# A nanobody against ribosomal protein uL24

The starting design is a 119-residue nanobody that rests all three binding loops, CDR1 to CDR3, against strands and neighbouring loops of its target, the bacterial large ribosomal subunit protein uL24. Nothing here is measured: structures and binding effects alike are computational predictions.

Target sequence: MRIKKGDSVLIIAGDDRGKTGKVLKVFSNKNRAIVEGVNFIKRHTRQTRRAQKGGIIEKEAPVNLSNLLVFCPKCSSPTKVSFKVLEGETGEKPSKVRICRKCGEII

Starting nanobody: EVQLVESGGGLVQPGRSLTLSCAASGFILSSYPNGWYRQAPGKQRELVAAIVNEMTNYADSVKGRFTISRDNAKNSIYLQMNSLRPEDTALYYCARARWSGNRYVPDVWGQGTQVTVSS

Predicted complex (target, then binder):
């Protein structure tokens, strides 16, 4: 997965372009993520029999992963990633790591 | 209203330490790159330290001596300045930025706090 929970990411499109944030959750099957402090939407809550008062609340909405670049923790820059398969010992499943395209380090 | 307020500046002797604070209001500080900048008399304003989440970046002239940190609960950033030198004398600014064109581009500035390092 190019984007993982806990990554620092740059927003490259929309009203939040140029902002940064920490990935709180990834929805792989929907190609979306929730990024802390980014893509707030206002939702009208309707007054119901249980709720005495409607209002407007702000909540982070998912953003498309295509709008995100990872900040490499080694070179502190937004980067594209490539993948490298690390072989395990005999009988172990190989692992896949992300490589920063700018500095070549494992992210 | 979006606002940054610096504090903690002052007159100190060379070799001493000082901590600058910057409190943000009107926005979530952790949603932006943030940084400390300084401007010495007759010089251009320069980046001193930047923070993006937990990642930090420093000007070469301050590496190993200065540390930027952020407290999200207080919506504040700090600059710990150790081993101060006369050439660190400057007006220090806190800034909110966005990443653009391979650099941080400030869009909100504080008023600045003076740091003077002198015998």
């Amino acid at each position: 997965m190019r984007i993982k929970k806990g990554d620092s990411v740059l927003i490259i499109a929309g009203d939040d372009r140029g902002k940064t944030g920490k990935v709180l959750k990834v929805f792989s099957n929907k190609n979306r993520a929730i990024v802390e402090g980014v893509n707030f939407i206002k939702r009208h809550t309707r007054q119901t029999r249980r709720a005495q008062k409607g209002g407007i609340i702000e909540k982070e909405a998912p953003v498309n992963l295509s709008n995100l670049l990872v900040f490499c923790p080694k070179c502190s820059s937004p980067t594209k990633v490539s993948f490298k398969v690390l072989e395990g010992e005999t009988g172990e499943k190989p692992s896949k790591v992300r490589i920063c395209r700018k500095c070549g380090e494992i992210i | 209203e979006v606002q940054l307020v610096e504090s903690g500046g002052g007159l100190v002797q060379p070799g001493r330490s000082l901590t600058l604070s910057c409190a943000a209001s009107g926005f979530i500080l952790s949603s932006y790159p943030n940084g400390w900048y300084r401007q010495a008399p007759g010089k251009q304003r320069e980046l001193v330290a930047a923070i993006v989440n937990e990642m930090t970046n420093y000007a070469d002239s301050v590496k190993g001596r200065f540390t930027i940190s952020r407290d999200n609960a207080k919506n504040s950033i700090y600059l710990q300045m150790n081993s101060l030198r006369p050439e660190d004398t400057a007006l220090y600014y806190c800034a909110r930025a966005r990443w653009s064109g391979n650099r941080y581009v400030p869009d909100v500035w504080g008023q600045g706090t003076q740091v003077t390092v002198s015998s």

Numbering runs sequentially along each chain, without an antibody scheme. The binder's Ser31 and Trp99 form backbone-to-backbone hydrogen bonds with target Thr20 and Gly18, while its Val52, Met55 and Trp99 gather around target Phe71. Mutations are always in the binder, and the residues they are said to touch are the target's. Each variant is compared with the reference, the best design so far.

## The loops around target Thr20 and Phe71

Ser30 grazes Thr20 and Gly21, and Met55 lies against Phe71 and Pro73. With threonine in place of Ser30 and tryptophan in place of Met55, does binding go down?

Yes, predicted binding drops sharply, and no reliable pose emerges. Tryptophan may be too bulky for a spot that suits flexible methionine, though the threonine could contribute.

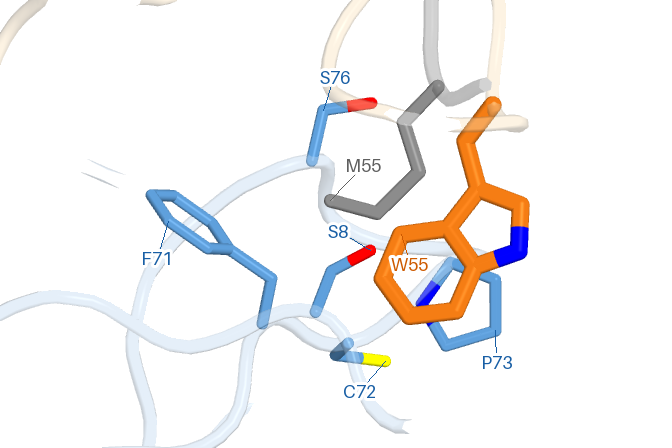
Tryptophan (new, orange) in place of Met55 (old, gray), with target Phe71 and Pro73 (blue). Each close-up shows one of several predicted models, with close polar atoms joined by dashes; a bond that most other predictions lack is treated as absent in the text.

Pro33 touches Thr20, while Asn57 has no steady partner. Would a variant with tyrosine in place of Pro33 and lysine in place of Asn57 outcompete the reference?

No, it is predicted to lose badly. It has no dependable placement, so contacts cannot tell which mutation matters.

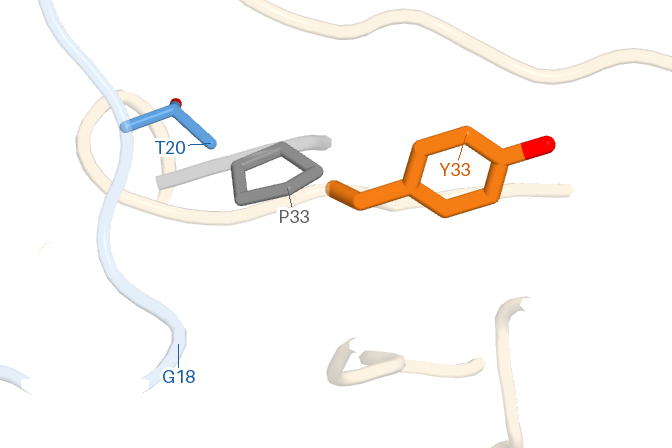
Tyrosine in place of Pro33, with target Gly18 and Thr20.

Besides bonding to Gly18, Trp99 covers Leu10, Phe71 and Pro78. True or false: arginine in place of Pro33, with tyrosine in place of Trp99, loosens binding?

True, modelled binding is far weaker, and the pose is uncertain. Arginine may be unwelcome near the target's positively charged Arg17 and Lys19.

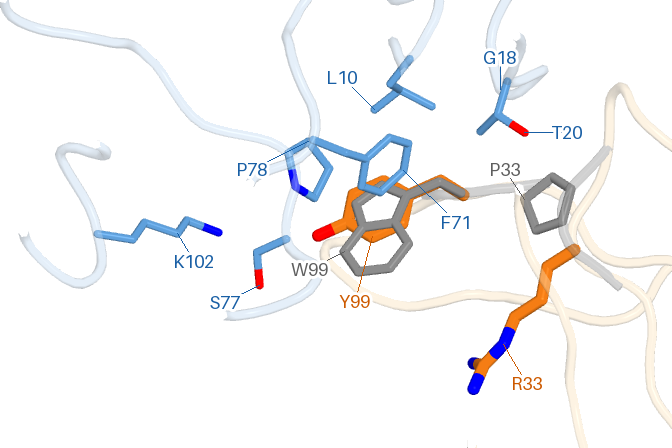
Tyrosine at 99 and arginine at 33, with target Leu10, Thr20 and Phe71.

Ser31 bonds to Gly37 as well as Thr20, and Tyr32 leans on Lys19. Is binding better or worse with threonine in place of Ser31, leucine in place of Pro33, and aspartate in place of both Tyr32 and Met55?

Much worse, by prediction, with no convincing complex. Putting a charge against hydrophobic Phe71 is one plausible cost among several.

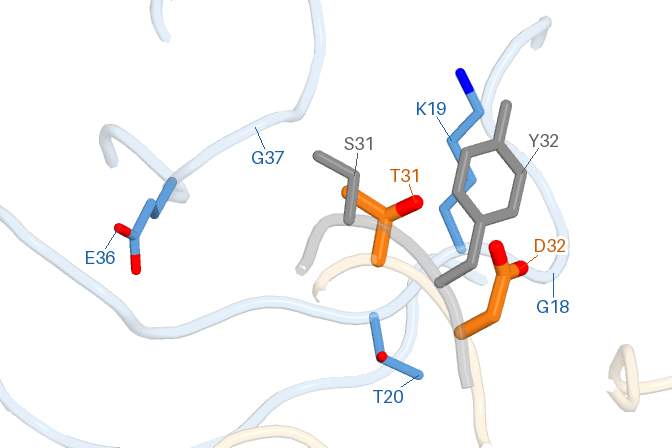
Threonine at 31 and aspartate at 32, with target Lys19, Thr20 and Gly37.

Ile28 touches Phe40, and Asn102 brushes the target's Lys102. Does binding suffer with tyrosine in place of Ile28, leucine in place of Tyr32, phenylalanine in place of Met55 and glutamine in place of Asn102?

Yes, it is computed to be far worse, without a settled pose. Keeping 28, 32 and 55 broadly hydrophobic seems insufficient, so shape may matter too.

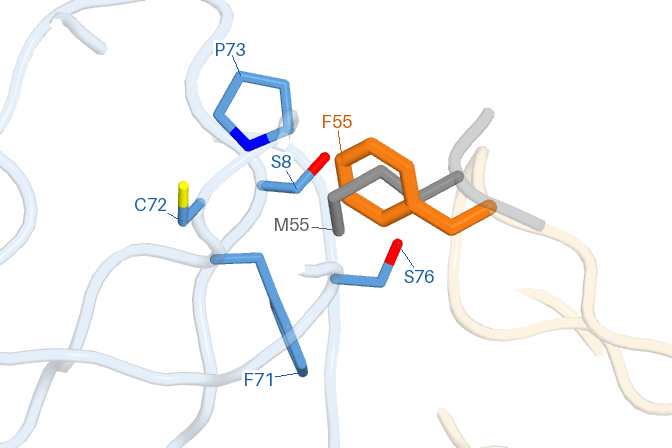
Phenylalanine in place of Met55, with target Phe71 and Pro73.

## Target Ser8 and the neighbouring strands

Asn53 hydrogen-bonds to Ser8 and touches Lys22. Is affinity lost with histidine in place of Asn53, alanine in place of Ser31, tyrosine in place of Pro33 and phenylalanine in place of Trp99?

Yes, predicted affinity falls steeply, and no trustworthy pose remains. All three loops change at once, which obscures the cause.

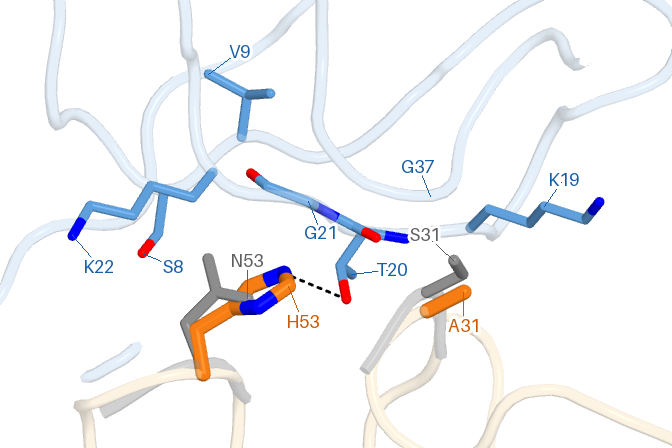
Histidine at 53 and alanine at 31, with target Ser8, Lys22 and Gly37.

If glutamine goes in place of Asn53, beside Ser8, and glycine in place of the scarcely engaged Asn102, does binding go down?

No, predicted binding goes up, and both mutations enter the reference. Gln53 lies along Ser8, Thr20 and Gly21, now hydrogen-bonding to Thr20, while Gly102 has no steady partner. Met55 gains Ser76, and Ser31 loses its packing against Gly37. Glutamine's longer reach or glycine's backbone freedom could explain the gain.

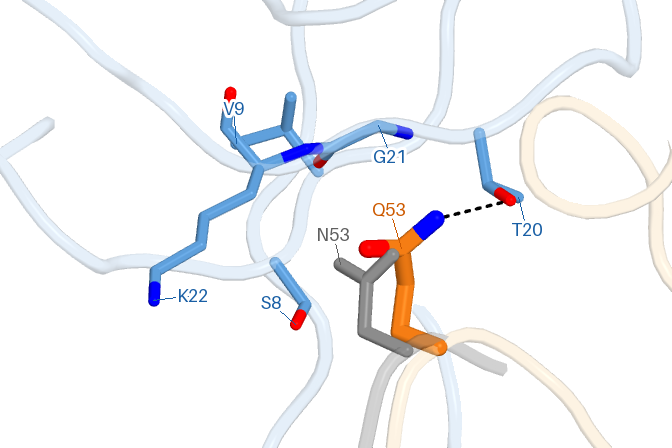
Glutamine in place of Asn53, with target Ser8, Thr20 and Gly21.

Arg98 bonds to the backbone of Asp15 and Arg17, Met55 touches Phe71 and Ser76, and Ser30 and Asn57 only skim the target. Would tyrosine in place of both Arg98 and Asn57, threonine in place of Met55 and alanine in place of Ser30 beat the new reference?

No, this variant is expected to lose heavily and cannot be placed reliably. Disturbing both 55 and 98 may remove too much support.

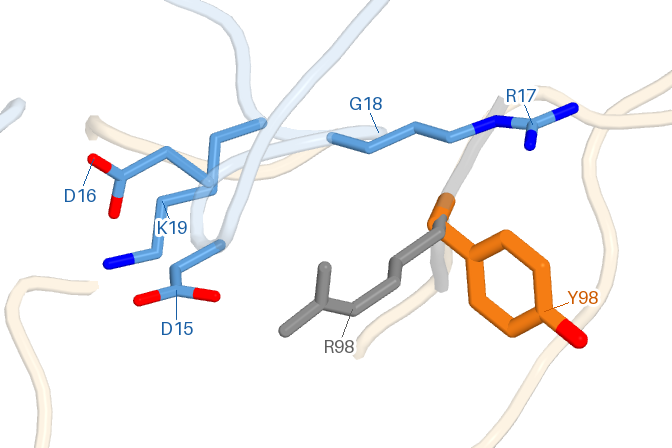
Tyrosine in place of Arg98, with target Asp15 and Arg17.

Pro33 and Gln53 both touch Thr20. True or false: arginine in place of Pro33, with asparagine back in place of Gln53, weakens binding?

True, predicted binding is far weaker, with no clear pose. Since the starting design accommodates Asn53, arginine is the likelier cause.

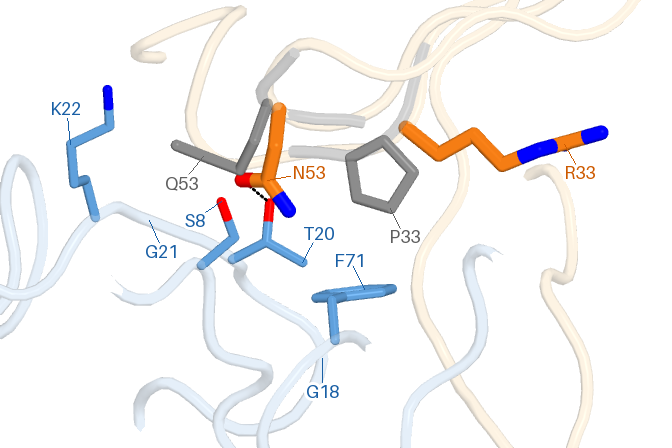
Asparagine at 53 and arginine at 33, with target Ser8 and Thr20.

Gln53 bonds to Thr20, and Trp99 now covers Leu10 and Pro78. Is binding better or worse with asparagine in place of Gln53 and tyrosine in place of Trp99?

Neither, it is predicted to be similar, and the reference stays. Asn53 regains its bond to Ser8, while Tyr99 covers Leu10, Phe71 and Pro78 and keeps the Gly18 backbone bond. A smaller aromatic ring apparently suffices here, which also points to arginine as the trouble in its earlier pairing with Tyr99.

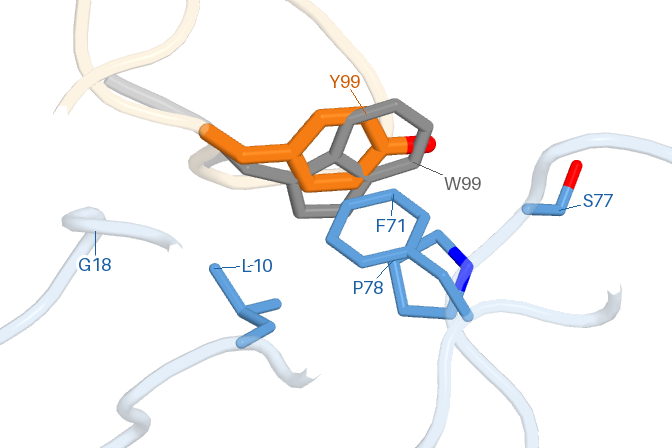
Tyrosine in place of Trp99, with target Leu10, Phe71 and Pro78.

## From target Gly37 across to Pro78

Ser31 bonds to Thr20 and Gly37, and Met55 rests on Phe71 and Ser76. Is the binder worse with leucine in place of Ser31 and asparagine in place of Met55?

Yes, far worse in the prediction, which yields no credible pose. Short, polar asparagine may cover Phe71 poorly, although its effect is not isolated.

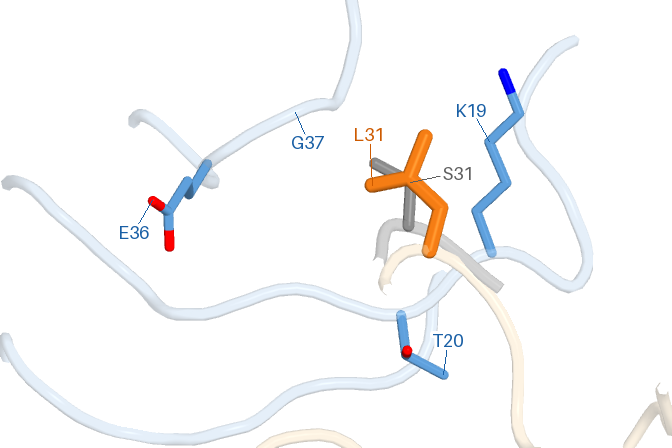
Leucine in place of Ser31, with target Lys19, Thr20 and Gly37.

Pro33 and Gln53 meet at Thr20, while Met55 and Trp99 cover the hydrophobic patch. Is affinity lost with glutamine in place of Pro33, threonine in place of Gln53, phenylalanine in place of Met55 and tyrosine in place of Trp99?

Yes, predicted affinity falls. Thr53 and Phe55 both reach Phe71, and Tyr99 bonds to target Lys102, but Gln33 finds no steady partner. Ile28 leaves Phe40, and the bonds from Ser31 to Gly37 and Arg98 to Asp15 disappear. Reduced packing around Thr20 may outweigh the new contacts.

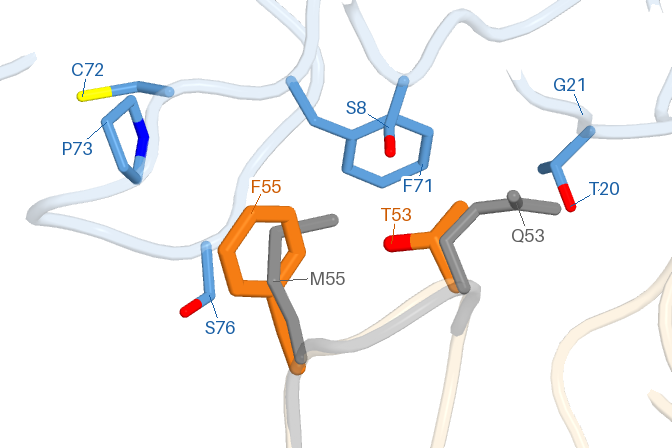
Phenylalanine at 55 and threonine at 53, with target Ser8, Phe71 and Ser76.

If those two partners of Thr20 change again, with aspartate in place of Pro33 and valine in place of Gln53, does binding go down?

Yes, computed binding drops greatly, leaving no reliable pose. Partly burying aspartate's charge could be costly, but no contacts confirm this.

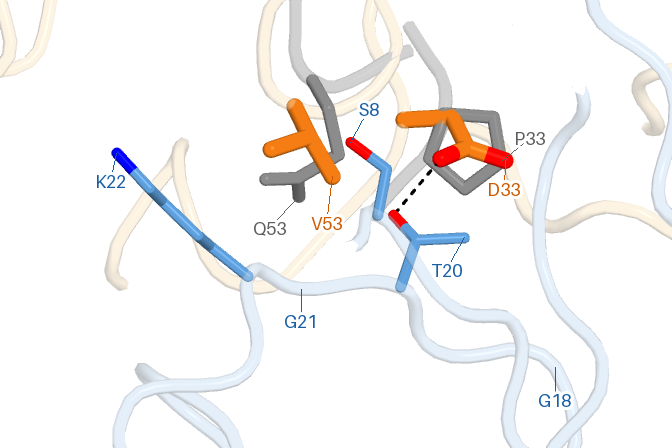
Valine at 53 and aspartate at 33, with target Ser8, Thr20 and Gly21.

Ser31, Pro33 and Gln53 all engage Thr20, while Tyr104 has no steady contact. Would leucine in place of Ser31, tyrosine in place of Pro33, valine in place of Gln53 and tryptophan in place of Tyr104 outcompete the reference?

Yes, by a wide predicted margin, and all four carry forward. Leu31 keeps the Thr20 backbone bond and nestles against Lys19 and Gly37. Val53 covers Ser8, Thr20 and Gly21, Trp104 reaches Phe71 and Pro78, and Tyr33 has no lasting contact. Added nonpolar packing plausibly outweighs the loss of Ile28's contact with Phe40 and Arg98's bonds to Asp15 and Arg17. No single mutation earns the credit, and three also occur in losing variants, so context seems to matter.

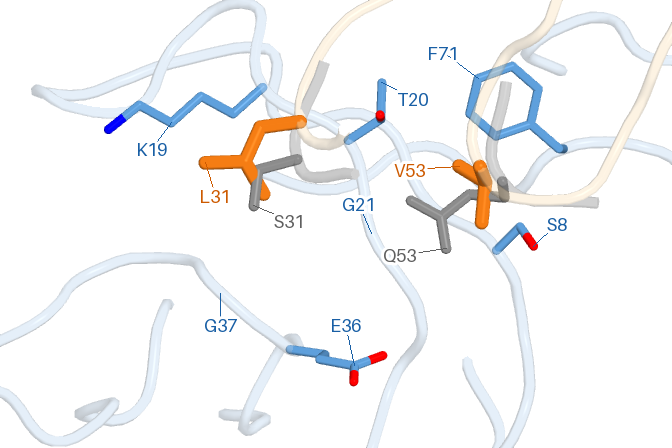
Valine at 53 and leucine at 31, with target Ser8, Lys19, Thr20 and Gly37.

Leu31 now touches Lys19 and Gly37, and Met55 still covers Phe71 and Ser76. True or false: tyrosine in place of Leu31, with glutamine in place of Met55, loosens binding?

True, predicted binding is much weaker. Tyr31 keeps leucine's contacts, whereas Gln55 bonds to Ser76 but leaves Phe71. The polar bond is probably a poor trade for hydrophobic cover.

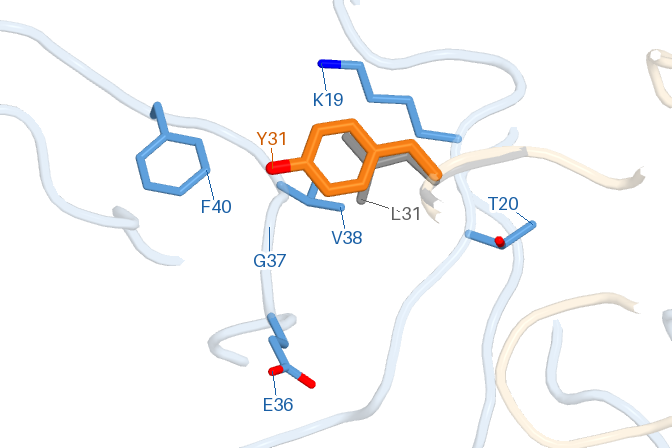
Tyrosine in place of Leu31, with target Lys19, Thr20 and Gly37.

Leu31 and Tyr32 share Lys19, Trp99 covers Leu10 and Pro78, and Gly102 grazes target Lys102. Is affinity lost with glycine in place of Leu31, asparagine in place of Tyr32, tyrosine in place of Trp99 and valine in place of Gly102?

Yes, a large loss is predicted. Tyr99 and Val102 preserve the old contacts, but Gly31 keeps only its backbone bonds and Asn32 merely brushes Thr20. Lost packing around Lys19 is the likely cost.

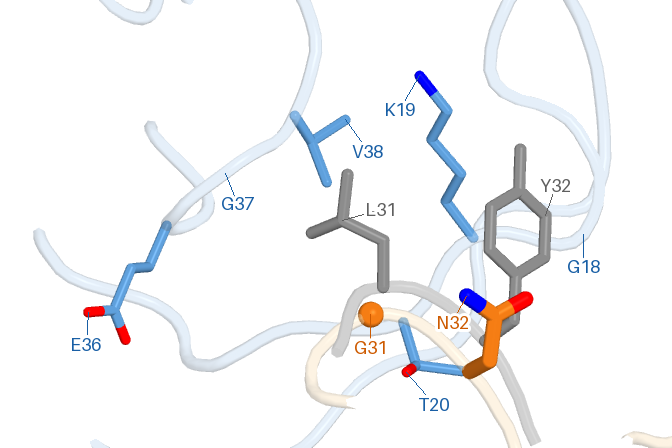
Glycine at 31 and asparagine at 32, with target Gly18, Lys19 and Thr20.

## The whole interface

The best design carries Leu31, Tyr33, Val53, Gly102 and Trp104. It is predicted to bind far better than the start, with moderate confidence in the modelled interface.

Final nanobody: EVQLVESGGGLVQPGRSLTLSCAASGFILSLYYNGWYRQAPGKQRELVAAIVVEMTNYADSVKGRFTISRDNAKNSIYLQMNSLRPEDTALYYCARARWSGGRWVPDVWGQGTQVTVSS

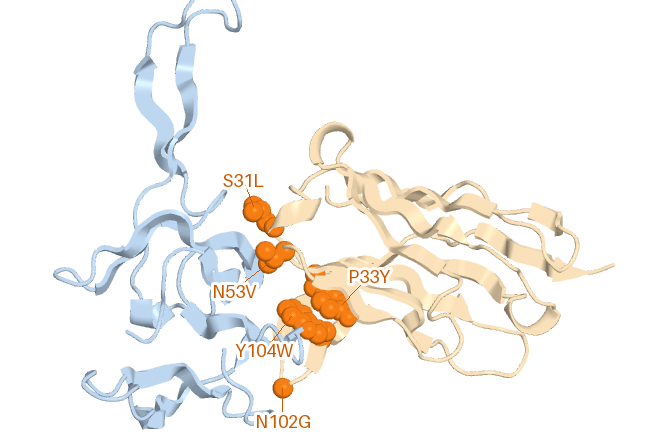
The final complex, with the target pale blue, the binder pale orange and side chains that differ from the start as orange spheres.

What does this target want? The predictions favor a backbone bond from binder position 31 to target Thr20, surrounded by side chains large enough to cover the strand: leucine at 31 and tyrosine at 32 against Lys19, and valines at 52 and 53 against Thr20. Over the target's Leu10, Phe71 and Pro78, they favor methionine at 55, an aromatic ring at 99 and tryptophan at 104. The binder's Glu54 adds a salt bridge to Lys22, while its Arg98 sits near like-charged Arg17, a possible liability.

The predictions disfavor charge at 33, shrinking 31 and 32 together, and replacing Met55 with polar or aromatic residues, although each warning comes from variants with several mutations.